# Editing a nanobody against a response regulator receiver protein

The target is a response regulator receiver protein from Methanoregulaceae.

Target sequence: MRPPLKIFYMEDDSQLADLLDCRLKKLGYDVCGHADNAGAAVDGIRTSEPDIALLDIELQGRNEGIAVGDYLLNNTDIPFVYMTGHDESEILEQARRTVPDGFLLKPFDERQLRVAVEMAMRKD

Starting nanobody, numbered sequentially along the chain: QVQLVESGGALVQPGGSLRLSCAASGFTSPIRKSRWYRQAPGKEREWVAGMVHNSGLTSYEDSVKGRFTISRDDARNTVYLQMNSLKPEDTAVYYCNVLSGRWYWGQGTQVTVSS

Predicted complex (target, then binder):
Amino acid sequence: MRPPLKIFYMEDDSQLADLLDCRLKKLGYDVCGHADNAGAAVDGIRTSEPDIALLDIELQGRNEGIAVGDYLLNNTDIPFVYMTGHDESEILEQARRTVPDGFLLKPFDERQLRVAVEMAMRKD
Amino acid sequence: QVQLVESGGALVQPGGSLRLSCAASGFTSPIRKSRWYRQAPGKEREWVAGMVHNSGLTSYEDSVKGRFTISRDDARNTVYLQMNSLKPEDTAVYYCNVLSGRWYWGQGTQVTVSS
Repeated sequence: MRPPLKIFYMEDDSQLADLLDCRLKKLGYDVCGHADNAGAAVDGIRTSEPDIALLDIELQGRNEGIAVGDYLLNNTDIPFVYMTGHDESEILEQARRTVPDGFLLKPFDERQLRVAVEMAMRKD
Repeated sequence: QVQLVESGGALVQPGGSLRLSCAASGFTSPIRKSRWYRQAPGKEREWVAGMVHNSGLTSYEDSVKGRFTISRDDARNTVYLQMNSLKPEDTAVYYCNVLSGRWYWGQGTQVTVSS
């Protein structure tokens, strides 16, 4: 049996974080860490070495999720998927420049979450 | 040892098409992601397009959507930019940028759109 994928997530709303954590575990993933800001996320990713990161773009009017995505793009081989509540073209354009492995538009269900993770981990 | 060589840049009339190639050699790991940038005289280098190689997910700068297509040929370890309906404002040096363990830049290829 292969070990479950290790997932790190970044979300600053505690209720949304609890929901996401529960959904990831229900899907059979290993939640290896989480953070609510960019500095903690970078440190946590470094120590937990996840297989994939899920990054909320919209953290209290700051683009801290994109900063973490940019860090991962330039410093690691870790795939990352952005989570966003809005289709704001300026923020999404900044996010696209980091060449993320996917986008999840909030609200999303368990199927959408699983598909996004599977597509980001896909080997072609 | 590791090399990225862009080619395909040319002088072309407005409305014309070009295909840029970015040939990668000496890499020990597959290319995971690629990007195209361009730099017009006196301007900052700007992002044009990006691709995630394992999923085929692509994205484009708004001004090139529908006209430019990023693609790849894994057997040849080559990334492409197909440019259609070229405009004078597309005139620039085009740079390829690939992720294989780390990011590498090519030297650039000149595209000039002028009548």

All structures and changes in binding described here are computed predictions, and none has been confirmed by measurement.

## CDR3 and the target's L73

Round 1 makes the edit L99F in the binder's CDR3, where the leucine just grazes the target's L73. In terms of predicted binding, L99F is a step backward from the starting design, which remains the baseline. The variant cannot be placed on the target with confidence. The ring may be hard to accommodate while the binder's W103 also lies against L73.

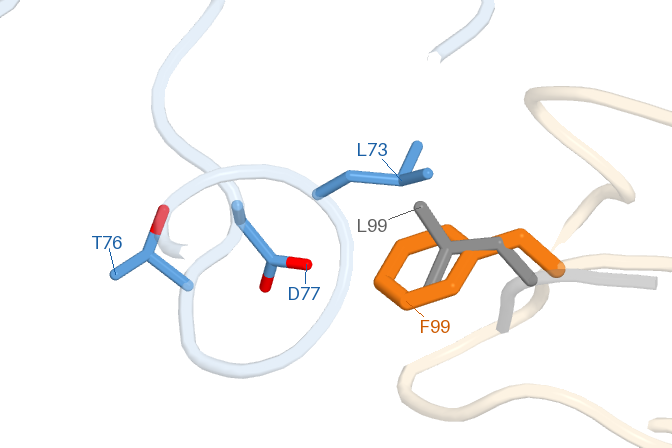
L99F near target L73, T76 and D77, with the old side chain in gray, the new one in orange and target residues in blue. Throughout, dashed lines are the polar contacts of just the one model drawn; the text counts only contacts that most of the models share.

## CDR2, CDR1 and the target's tail and loops

Round 2 combines G50R and N54R in CDR2. The glycine brushes the target's V99, while the asparagine rests against R122 in the target's C-terminal tail and hydrogen-bonds to its backbone. The predicted interaction suffers badly, and the pair is dropped. No reliable binding pose emerges, and this round alone cannot say which arginine is responsible.

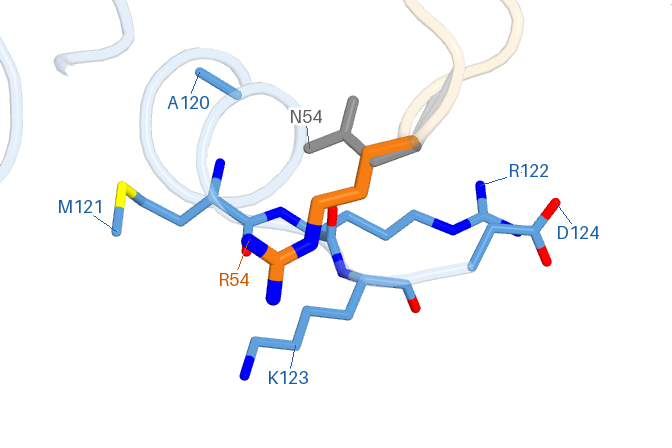
N54R beside target A120 through D124, with the variant laid onto the earlier design's pose.

Round 3 takes N54R alone, again replacing the asparagine that holds target R122. With N54R in place, predicted binding rises, and the variant becomes the baseline. The arginine hydrogen-bonds to the backbone of target M121, lies along K123 and makes a main-chain hydrogen bond with D124. The longer residue probably helps by engaging more of the tail, which points to G50R as the trouble in round 2.

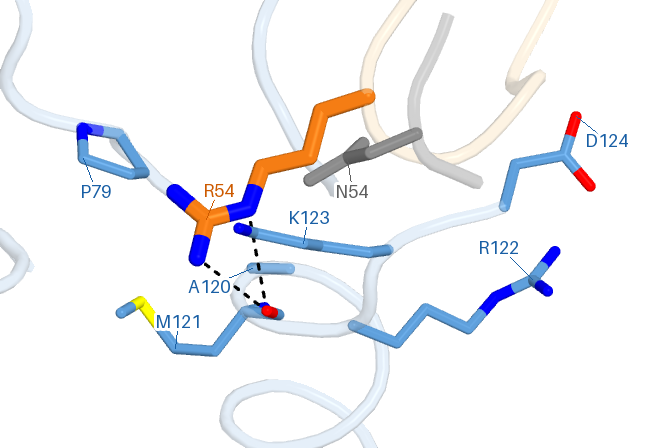
N54R with target P79 and A120 through D124.

Round 4 pairs R32N in CDR1 with G56N in CDR2. R32 lies against the target's D77, with a salt bridge and a hydrogen bond to its backbone, while G56 only skims target D124. Once both are introduced, the modelled interaction weakens, and neither is kept. N56 gains a hydrogen bond to D124, but N32 hardly reaches D77. Losing the charge pair is the likelier cost, though the edits are not separated.

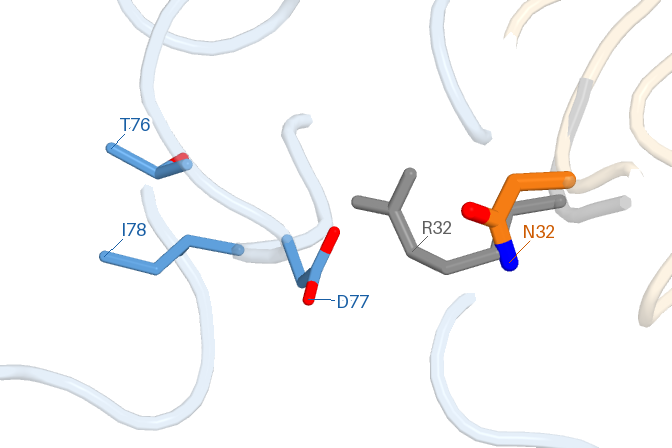
R32N beside target T76, D77 and I78.

Round 5 tries S55D, at a CDR2 serine in faint contact with the target's M119, R122 and D124. If the binder acquires S55D, the complex is expected to be much less stable, so the serine stays. The model finds no convincing placement. A carboxylate might pair with R122, but it would also sit near the acidic D124, and repulsion may dominate.

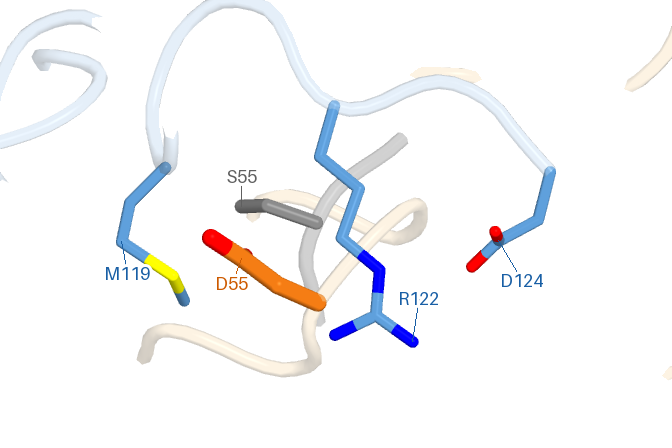
S55D near target M119, R122 and D124.

Round 6 changes the same lightly engaged serine with S55L. For predicted binding, S55L is a large step backward from the baseline and is discarded. Again the pose is uncertain. Since leucine is neutral, charge cannot be the whole story here, and a bulky hydrophobic group may be ill suited to the mostly polar tail.

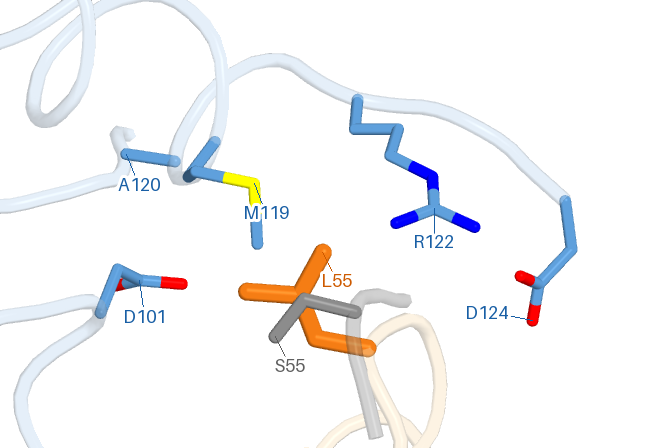
S55L among target D101, M119, A120, R122 and D124.

## The helix at L73 and N74, and the neighboring surface

Round 7 makes W103K in CDR3. In the baseline, the tryptophan leans on the target's L73 and hydrogen-bonds to N74. The computed interaction is essentially unaffected, and the edit is not adopted. The lysine keeps a hydrogen bond to N74, and the binder's L99 now settles against L73. That substitute contact may explain why the large ring is dispensable.

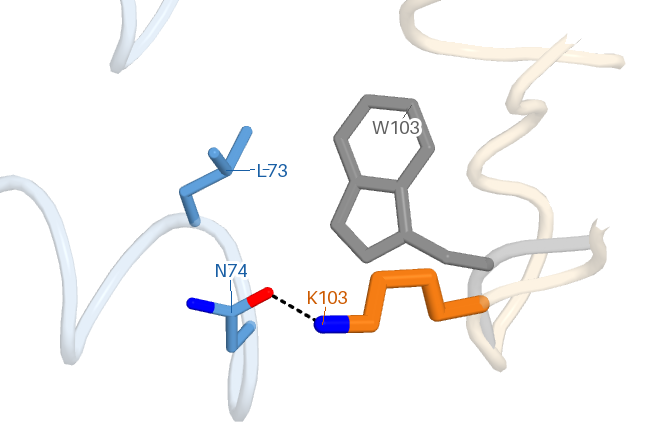
W103K beside target L73 and N74.

Round 8 tries W103Y, putting a smaller aromatic in place of the tryptophan that contacts target L73 and N74. With W103Y in place, predicted binding falls sharply, and the baseline stands. The tyrosine touches both residues, and binder L99 again meets L73. The hydrogen bond to N74 is gone, but the contacts do not explain so large a drop.

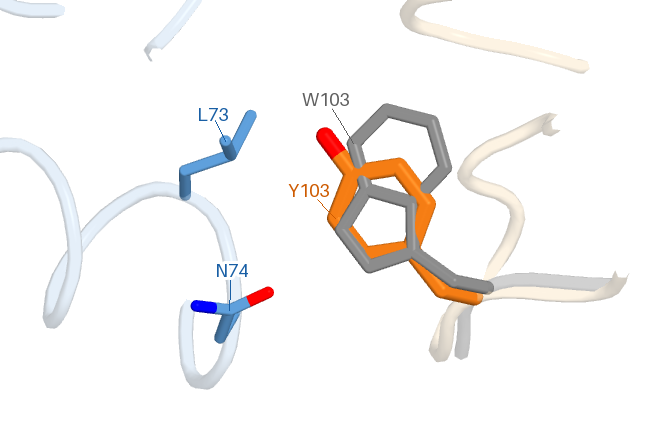
W103Y beside target L73 and N74.

Round 9 introduces R35L at the end of CDR1, where the arginine hydrogen-bonds to the backbone of target R97 and rests on V99. Once the leucine is in, the predicted interaction weakens greatly, so R35 is retained. No dependable pose is found. Leucine could offer V99 a hydrophobic surface, but it probably lacks the reach and has no side-chain donor for a backbone carbonyl.

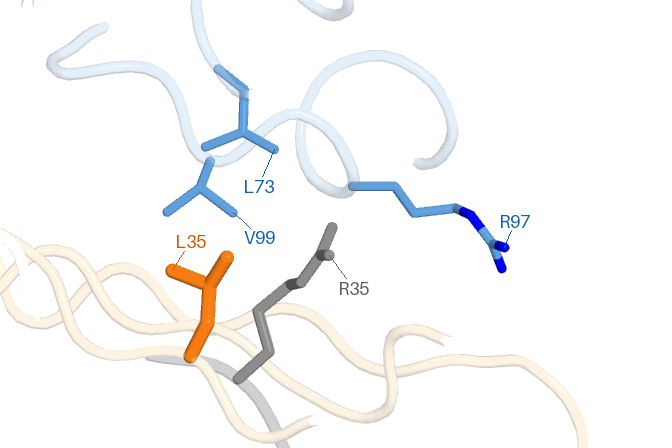
R35L near target L73, R97 and V99.

Round 10 combines G101K and W103S in CDR3. The glycine has no consistent target contact, and the tryptophan still engages target L73 and N74. With both edits, the complex is expected to be more stable, and the pair joins N54R in the baseline. The new residues do little directly: K101 grazes target N75, and S103 grazes N74. However, binder R32 gains a hydrogen bond to the backbone of L73, and L99 closes against that same leucine. The benefit may come from the loops reseating, and neither edit can be credited alone.

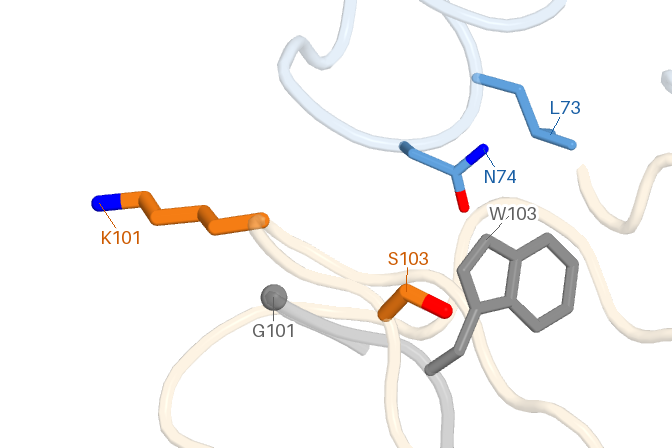
W103S and G101K, with target L73 and N74 drawn.

## The loop around V99 and the surfaces flanking it

Round 11 makes K33Y in CDR1. This lysine touches the target's L73 and V99, hydrogen-bonds to the V99 backbone and forms a salt bridge with D101. In predicted binding, K33Y is a major setback from the baseline and is left behind. The variant has no trustworthy pose. Lysine offers a flexible hydrocarbon stem and a charged tip, and a rigid, neutral ring probably cannot do both jobs.

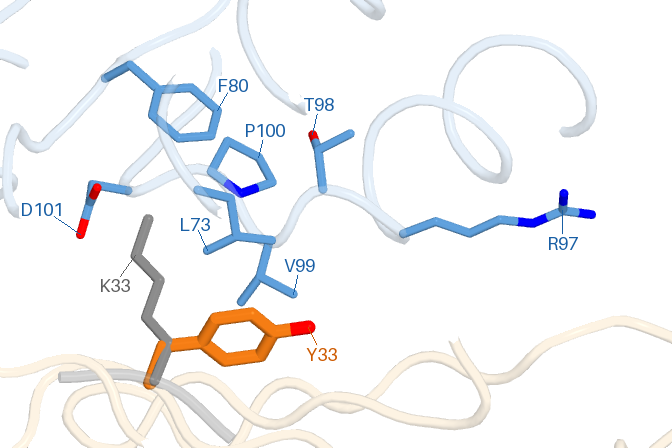
K33Y among target L73, F80 and R97 through D101.

Round 12 tries S55N, at the CDR2 serine that now skims the target's M119 and R122. The modelled interaction is about the same, and serine stays. The asparagine makes only glancing contact with those residues and D124. Set beside aspartate and leucine, this suggests that the position tolerates a modest polar side chain provided it is neutral.

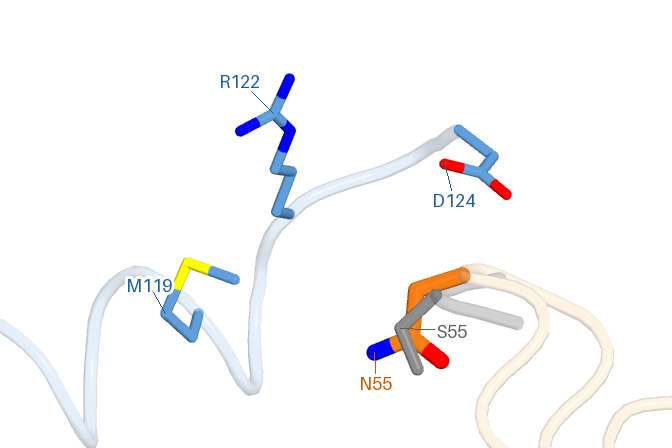
S55N near target M119, R122 and D124.

Round 13 makes G50N, at the CDR2 glycine that brushes target V99. With G50N in place, predicted binding falls steeply, and the edit is dropped. The asparagine nevertheless hydrogen-bonds to the backbone of target R96 and presses against V99, so the contacts do not account for the loss. Together with the arginine in round 2, it suggests that there is little room for a side chain here.

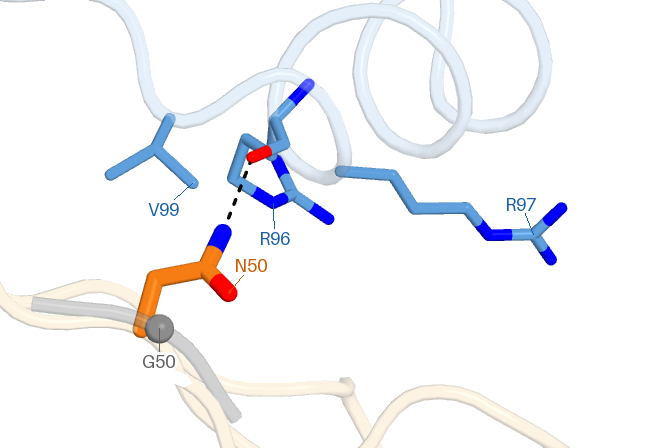
G50N beside target R96, R97 and V99.

Round 14 returns to L99F in CDR3, where the leucine now sits against target L73. Once L99F is introduced, the predicted interaction strengthens, and the edit enters the baseline. The ring covers both L73 and N74. Elsewhere, binder R32 recovers its salt bridge with target D77, R54 lies against M121, and the K101 backbone hydrogen-bonds to D77. This edit was a loss in round 1, so its value depends on its neighbors. Plausibly W103S has freed room for the ring, although N54R and G101K have also arrived since.

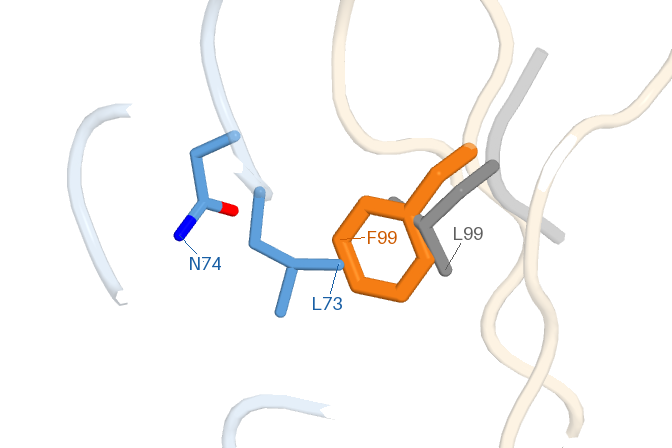
L99F beside target L73 and N74.

Round 15 pairs R35Y in CDR1 with S100R in CDR3. R35 holds the target's R97 backbone and touches V99, while S100 is in marginal contact with target D77. Should the binder acquire both, the complex is expected to be far less stable, and neither is carried forward. The pose cannot be assigned confidently. Round 9 makes the loss of R35 the natural suspect, but S100R may contribute.

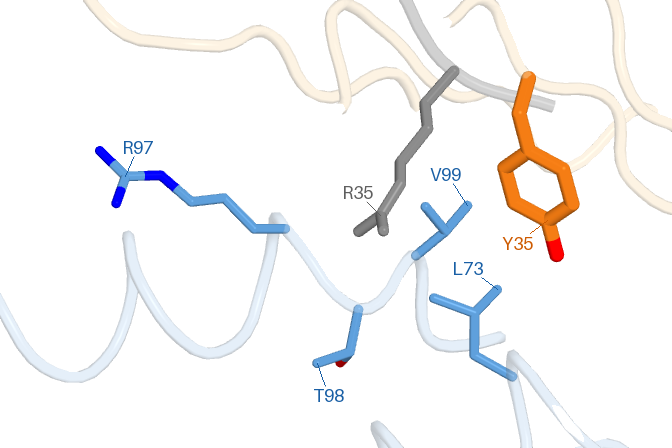
R35Y near target L73, R97, T98 and V99.

Round 16 combines M51F and V52Y in CDR2. The methionine only brushes target V99, whereas the valine nestles against V99 and D101. For computed binding, the pair is a large step backward, and the baseline holds. No credible pose results. The added bulk may crowd this target loop or distort CDR2, and the effect cannot be divided between the edits.

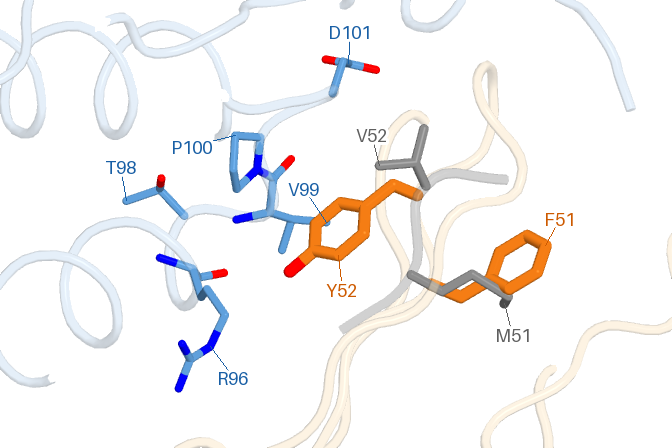
V52Y and M51F near target R96 and T98 through D101, with the variant laid onto the earlier design's pose.

## The edges beside D77 and D101

Round 17 tries S100Y, at the CDR3 serine that grazes target D77. The predicted interaction is largely unaffected, and the edit is not kept. The tyrosine finds no lasting partner, and binder K101 loses its backbone hydrogen bond to D77. The ring probably points away from the target, and that bond seems to matter little.

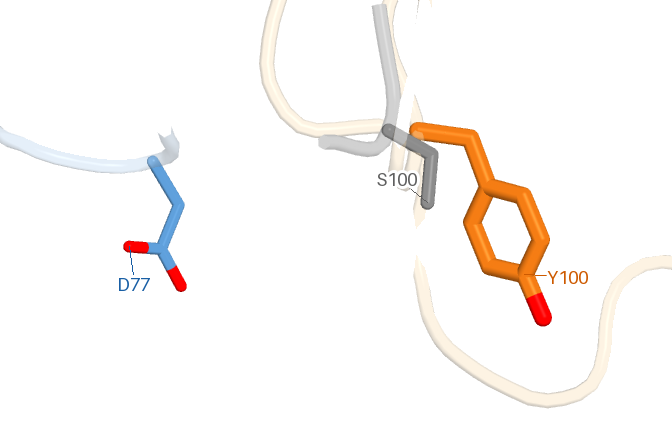
S100Y near target D77.

Round 18 makes K101N in CDR3, where the lysine's main chain hydrogen-bonds to the target's T76 backbone and to D77. With K101N in place, predicted binding stays roughly level, and lysine remains. The asparagine makes no persistent contact, and binder R32 loses its salt bridge with D77. The contacts would suggest a loss, so they do not explain the result, but a positive charge at binder position 101 appears unnecessary.

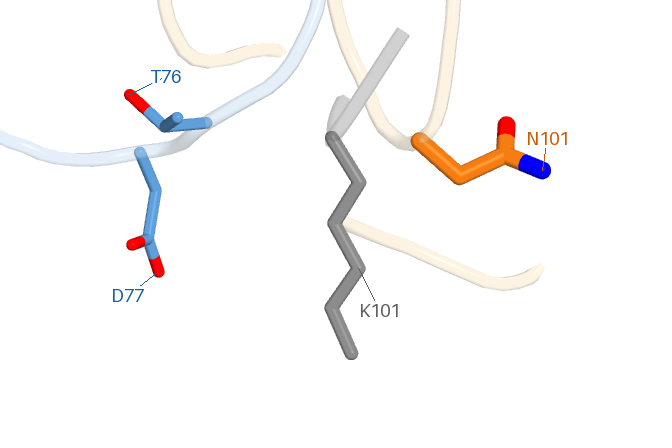
K101N beside target T76 and D77.

Round 19 introduces L57N in CDR2, where the leucine rests against target D101. The modelled interaction persists about unaltered, and the baseline is retained. The asparagine only skims D101 and R122, while binder D62 comes near the like-charged target E93. A leucine against an aspartate probably contributes little, making it cheap to replace.

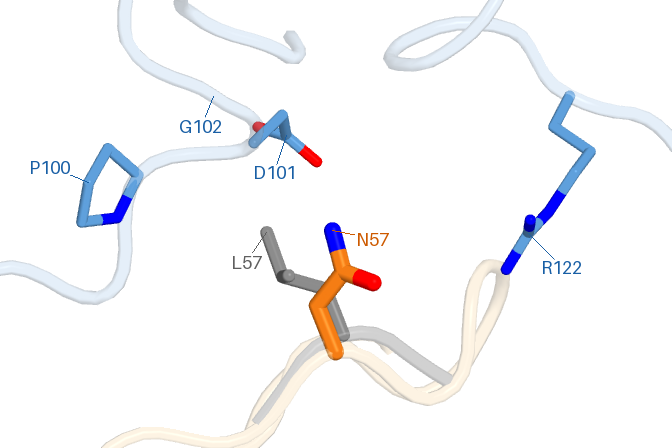
L57N near target P100, D101, G102 and R122.

## What this target wants from a binder

The best design carries N54R, L99F, G101K and W103S. It is predicted to bind far better than the start, and its interface is modelled with confidence.

Final sequence: QVQLVESGGALVQPGGSLRLSCAASGFTSPIRKSRWYRQAPGKEREWVAGMVHRSGLTSYEDSVKGRFTISRDDARNTVYLQMNSLKPEDTAVYYCNVFSKRSYWGQGTQVTVSS

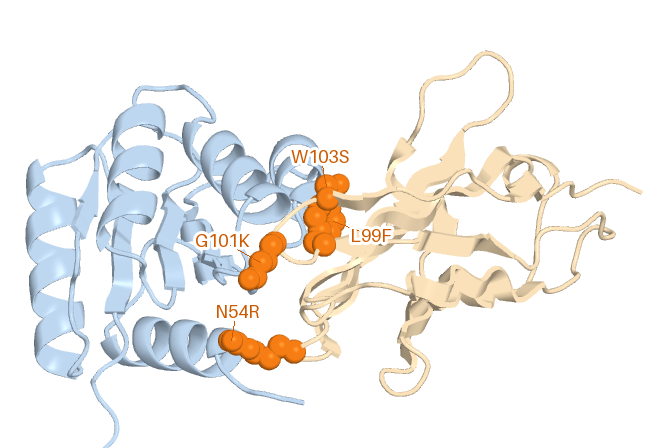
The whole final complex, with the target in pale blue, the binder in pale orange and the side chains that differ from the start as orange spheres.

At the center, the predictions favor long, basic side chains that can both lie against the target's V99 and donate hydrogen bonds to the nearby backbone. Binder K33 does this while pairing with target D101, and R35 reaches the backbone of R97. Every variant replacing either is predicted to bind much more weakly. Around them, the models favor glycine at binder position 50 and the existing M51 and V52. Framework W47 lies against target R96 and R97, but was never varied.

On one flank, the predictions favor arginine at binder position 54, running along the target's M121 to D124, with a small, neutral, polar residue at 55. On the other, they favor phenylalanine at 99 over target L73 and N74, in a design that also carries S103 and K101. Binder R32 looks worth keeping opposite D77, though that evidence is weaker. Binder positions 57, 100 and 101 each tolerate the single substitution tested there in the best design.

The predictions argue against added bulk at binder positions 50 to 52, aspartate or leucine at 55, and tyrosine at 103. They also warn against judging an edit by its new contacts alone, or apart from the residues around it.